# A nanobody against an arginine-rich face of a lysozyme inhibitor domain

An arginine on one strand of the target, met by both a leucine and an aspartate of the starting nanobody, was the landmark of this site. The target was a C-type lysozyme inhibitor domain-containing protein from an unclassified Roseococcus, possibly a single domain of it. All structures and binding outcomes here came from computation, and none was measured.

Target: MMKHVFAAMLVFGTASAAQAQQSCLGPDRLAVQYAQTRPGSGGTWNYVARIANSSMQPIRFDVRFQMVNAQPNRDIYSTQTLNSRTFREYILANGTAIVDGTRITGNTRLICR

Starting nanobody: QVQLQESGGGLVQAGGSLRLSCAASGSIFSILFTTWYRQAPGKQREWVATMFSTGLTIYASSVEGRFTLSRDNAKNTVYLQMNSLKPEDTAVYYCNLDTMYAEYWGQGTQVTVSS

Residues are numbered sequentially along each chain, not by an antibody scheme. The landmark was the target's R109, and R64, R74 and R113 added further positive charge. The target's Q66, P72 and Y77 faced the nanobody's CDR2 loop. Each mutant was made from, and compared with, the best design so far, called the parent. Swapped positions always belong to the nanobody.

## Around the target's arginines

The mutant with D to T at position 98, in CDR3, was predicted to bind far worse. The aspartate had lain against the target's R109 and formed a salt bridge with it. Threonine offered no charge, and no reliable complex emerged.

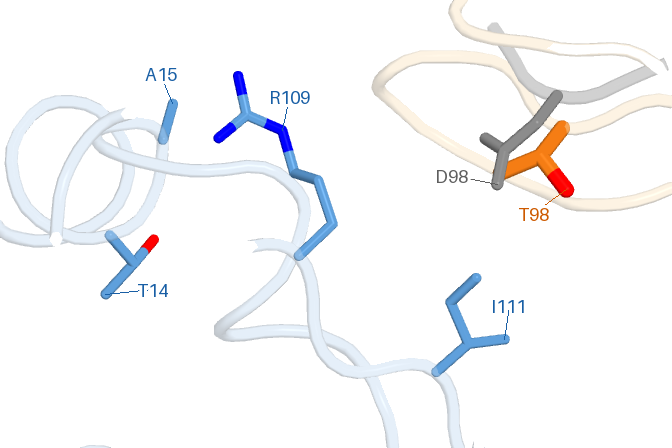
D to T at position 98 near the target's R109 and I111, with the old side chain gray, the new one orange and target residues blue. These views use one predicted model apiece and draw its polar contacts as dashes; some don't hold up in repeat predictions, and the text doesn't count them.

Taken together, L to G at position 32 in CDR1 and T to L at position 50 in CDR2 gave far weaker predicted binding. The leucine had rested on the target's R109 and the threonine on its Y77. The mutant had no dependable placement, and either lost bulk at 32 or added bulk at 50 could have been responsible.

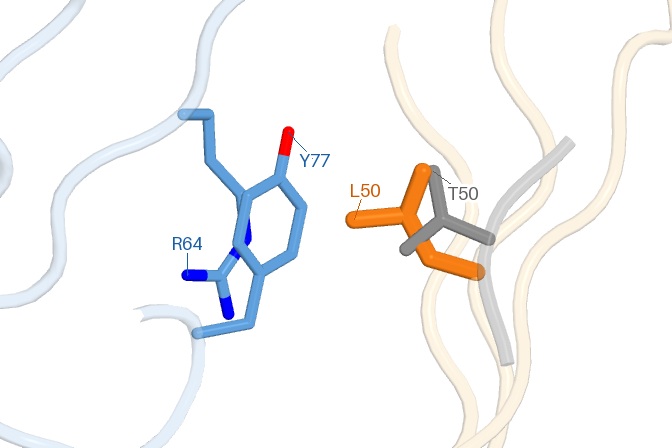
T to L at position 50, with the target's R64 and Y77.

For D to N at position 98, the forecast was far worse binding, without a trustworthy pose. Asparagine nearly matches aspartate in shape but is neutral. Alongside the threonine result, this suggested that the target's R109 needed a countercharge.

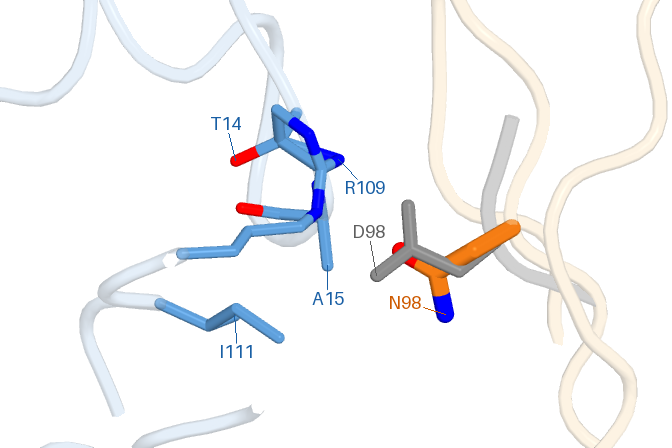
D to N at position 98, laid onto the parent's pose, with the target's R109 and I111.

The mutant with E to D at position 103, in CDR3, was expected to bind far worse. The glutamate had formed a salt bridge with the target's R113. Aspartate kept the charge, yet the complex became uncertain, perhaps because the shorter side chain lacked the reach.

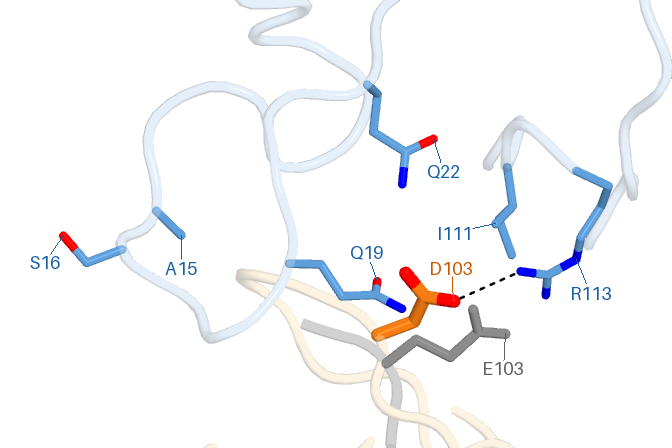
E to D at position 103, with the target's I111 and R113.

## CDR2 and the surface from Q66 to Y77

On its own, L to K at position 56 weakened predicted binding. Leucine had covered the target's P72. Lysine instead hydrogen-bonded to the target's Q71 and A70 backbone, and the nanobody shifted. Those bonds apparently did not repay the lost nonpolar contact, and extra positive charge may have suited this face poorly.

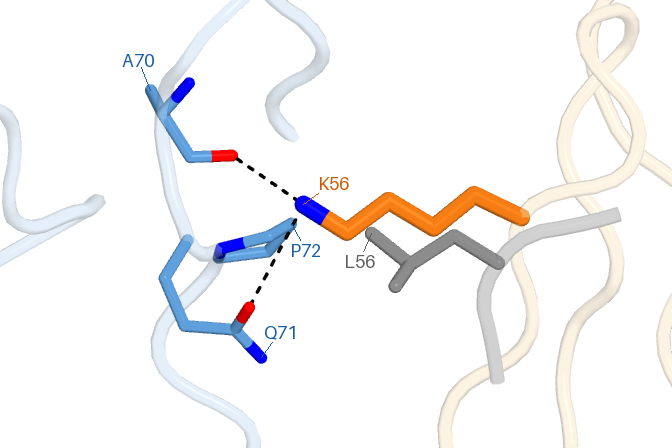
L to K at position 56, with the target's A70, Q71 and P72.

For S to D at position 53, the prediction was essentially no change. Serine had only grazed the target's Q66, whereas aspartate hydrogen-bonded to it. The nanobody's F33, F52 and I58 also gained contacts, but these brought no evident benefit, and serine stayed.

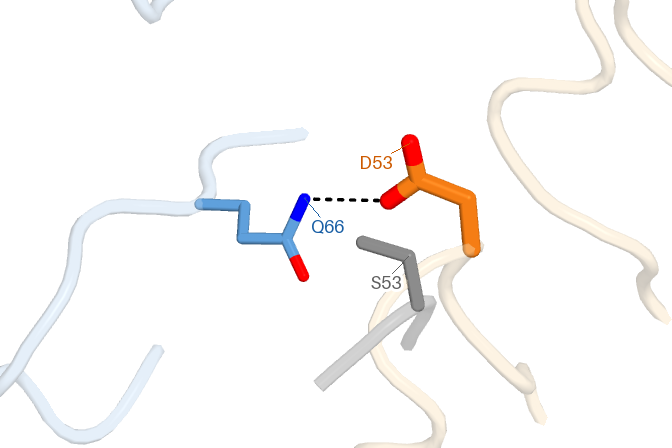
S to D at position 53, with the target's Q66.

The mutant with T to S at position 50 was computed to bind worse. Without threonine's methyl group, the residue scarcely reached the target's Y77, and the pose moved. The methyl had probably supplied useful contact with the ring.

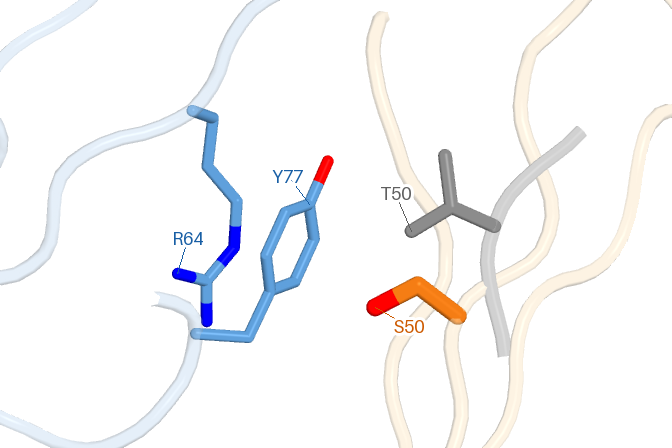
T to S at position 50, with the target's R64 and Y77.

Taken alone, F to N at position 52 left predicted binding about level with the parent's. Phenylalanine had leaned on the target's Q66 and P72. Asparagine kept touching Q66 and hydrogen-bonded to it, while the nanobody's I58 picked up P72, possibly compensating. The swap was not kept.

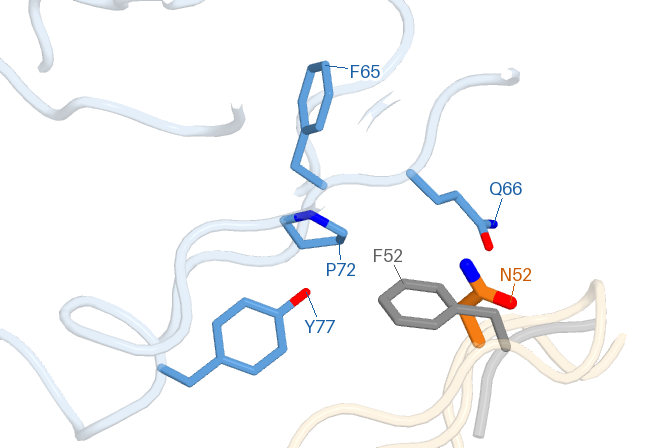
F to N at position 52, with the target's Q66, P72 and Y77.

For T to V at position 50, the forecast was better binding. Both residues sat against the target's Y77, but valine has a methyl where threonine has a hydroxyl. A nonpolar group of the same size probably suited the ring better, consistent with serine's decline. This mutant became the parent.

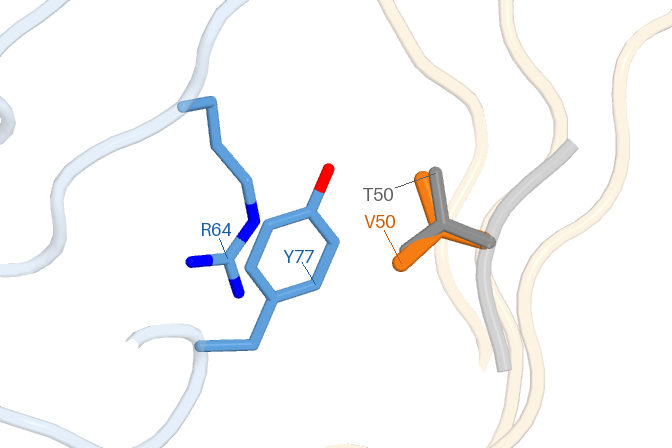
T to V at position 50, with the target's R64 and Y77.

## CDR1 and CDR3 along the target's strands

The mutant with L to W at position 32 was predicted to bind far better. Leucine had met only the target's R109. In a shifted pose, tryptophan spread across the target's Q66, N107 and R109, and its backbone hydrogen-bonded to Q66. The nanobody's M100 also gained packing and a backbone hydrogen bond with R109. The broad indole, well suited to arginine's flat charged group, plausibly drove this reseating, and it was carried forward.

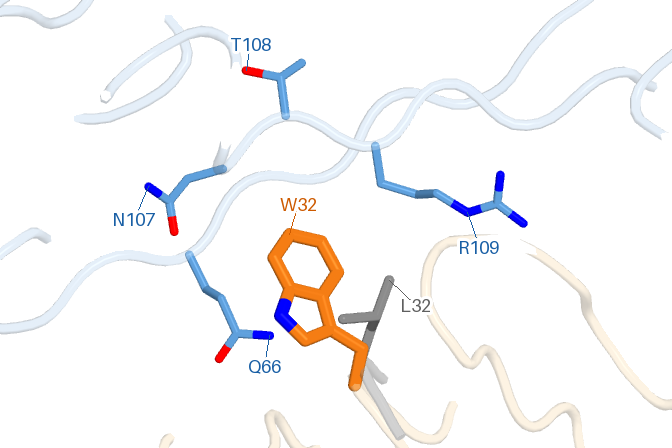
L to W at position 32, the old binder laid onto the new pose, with the target's Q66, N107 and R109.

Together, F to Q at position 33 in CDR1 and M to F at position 100 in CDR3 tightened predicted binding. Phenylalanine at 33 had touched the target's R64, R109 and I111. Glutamine kept R64 and hydrogen-bonded to the target's Y77 and F65 backbone. At 100, phenylalanine preserved methionine's contacts with R109 and added the target's T108. The nanobody's W32 traded N107 for R64 and F65, and its Y37 switched its hydrogen bond from R113 to R64. Neither swap could be credited separately, and both entered the parent.

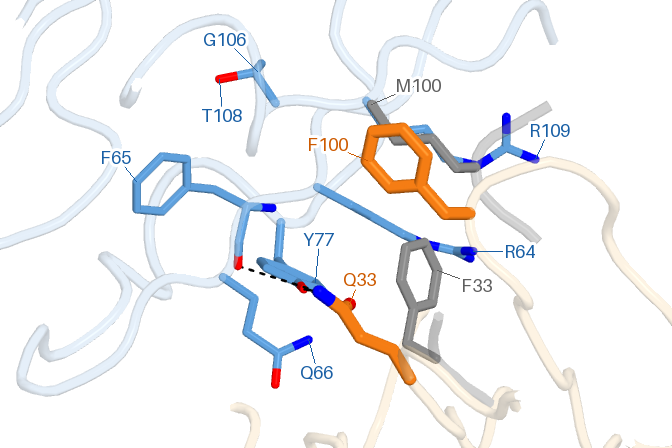
F to Q at position 33 and M to F at position 100, with the target's R64, F65, Y77, T108 and R109.

For F to M at position 100 with A to G at position 102, the prediction was worse binding. Methionine made no lasting contact where phenylalanine had held the target's T108 and R109, although the nanobody's W32 regained N107. Position 102 only brushed R109 either way. Losing the ring was a plausible cause, but so was a CDR3 loosened by glycine.

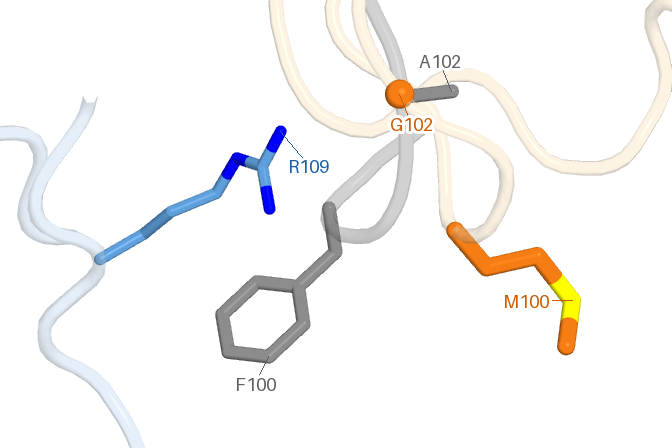
F to M at position 100 and A to G at position 102, the old binder laid onto the new pose, with the target's R109.

The mutant with Y to L at position 101 was expected to bind about as well as the parent. Both side chains merely skimmed the target's Q21 and R109, so little seemed at stake, although the pose shifted. Tyrosine was retained.

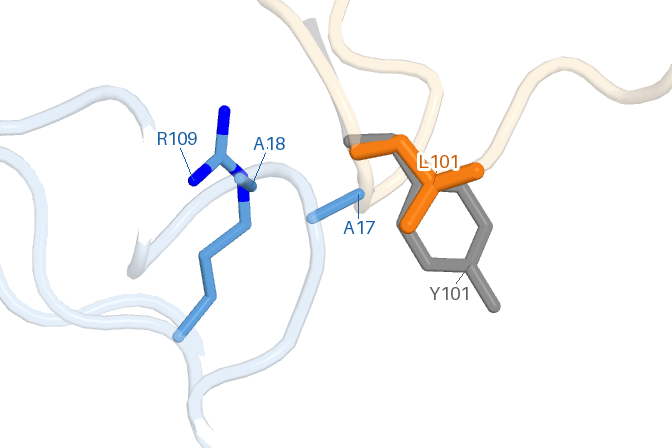
Y to L at position 101, with the target's A17, A18 and R109.

In combination, Q to V at position 33 and F to Q at position 100 lowered predicted binding. Valine could not make glutamine's side-chain hydrogen bonds and only grazed the target's Q66. Glutamine at 100 kept the backbone bond to the target's R109 but lost the ring's packing, and the nanobody's W32 let go of F65. Either swap could have contributed.

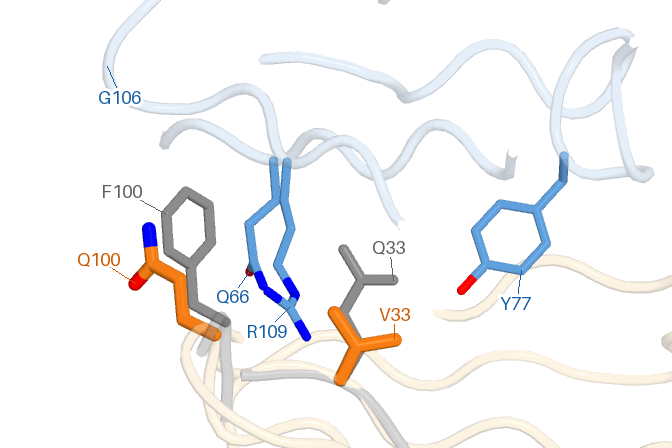
Q to V at position 33 and F to Q at position 100, the old binder laid onto the new pose, with the target's Q66, Y77 and R109.

## Both flanks of the site, R74 and R109

For I to F at position 58 in CDR2 with F to P at position 100, the forecast was far worse binding and no credible arrangement. Isoleucine had nestled against the target's R74 and Y77, where a ring might have been too bulky. Proline removed the aromatic group beside the target's R109 and constrained the backbone. The effects could not be separated.

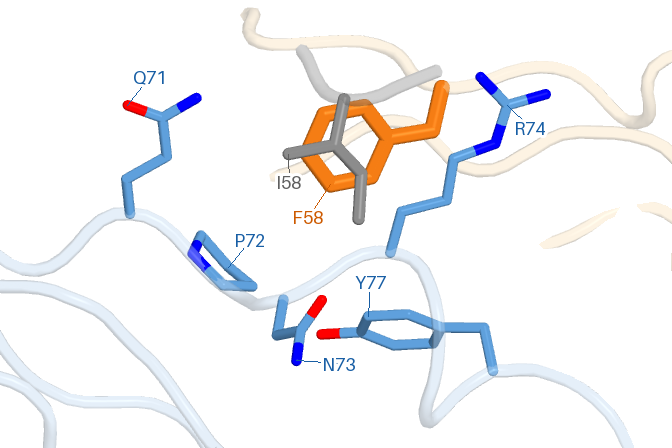
I to F at position 58, with the target's P72, R74 and Y77.

The mutant with W to D at position 32 and F to D at position 100 was computed to bind far worse, with no reliable pose. Both rings had lain against the target's R109 and nearby residues. Negative charge near arginines evidently could not replace their combined surface.

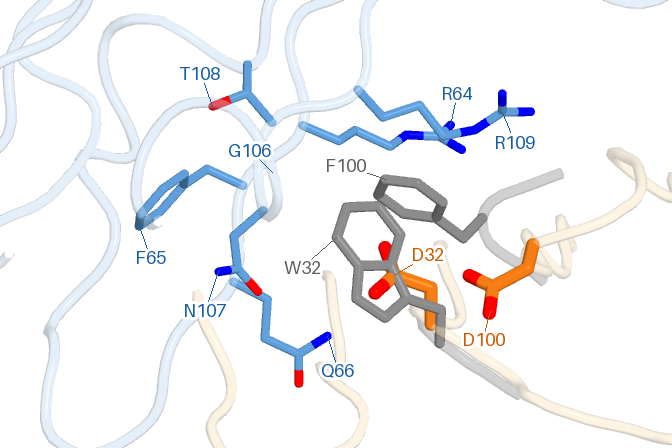
W to D at position 32 and F to D at position 100, laid onto the parent's pose, with the target's R64, Q66, T108 and R109.

By itself, I to G at position 58 gave far weaker predicted binding, and the complex could not be placed with confidence. Glycine removed the side chain covering the target's R74 and Y77, and may also have made CDR2 more flexible.

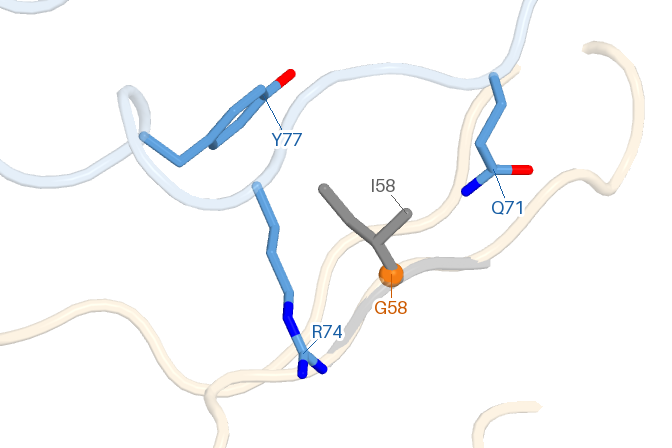
I to G at position 58, laid onto the parent's pose, with the target's Q71, R74 and Y77.

## What the target wanted

The best design carried W32, Q33, V50 and F100. It was predicted to bind far better than the starting nanobody, through a confidently modelled interface.

Final nanobody: QVQLQESGGGLVQAGGSLRLSCAASGSIFSIWQTTWYRQAPGKQREWVAVMFSTGLTIYASSVEGRFTLSRDNAKNTVYLQMNSLKPEDTAVYYCNLDTFYAEYWGQGTQVTVSS

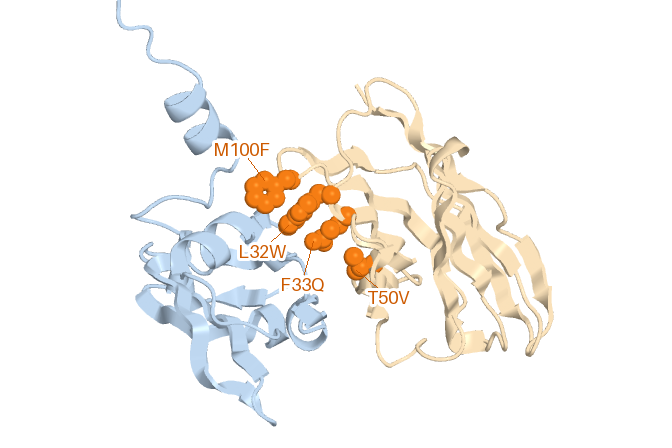
The final complex, with the target pale blue, the nanobody pale orange and side chains that differ from the start as orange spheres.

The predictions favored a nanobody that met the target's arginines with both charge and broad surfaces. In the final model, its D98 formed salt bridges with the target's R64 and R109, and its E103 with R64 and R113. Tryptophan at 32 gave the largest gain from a single swap. Polar Q33 and aromatic F100 were favored as a pair.

Around the target's P72, R74 and Y77, the predictions favored aliphatic side chains: valine at 50, leucine at 56 and isoleucine at 58. The nanobody's W47, Y59 and E64 also engaged R74 but were never varied. Positions 52, 53 and 101 each tolerated the one alternative tried.

The changes to avoid, on these predictions, were neutralizing 98, shortening 103, placing lysine at 56, trimming 50 or 58, and exchanging both rings at 32 and 100 for acids.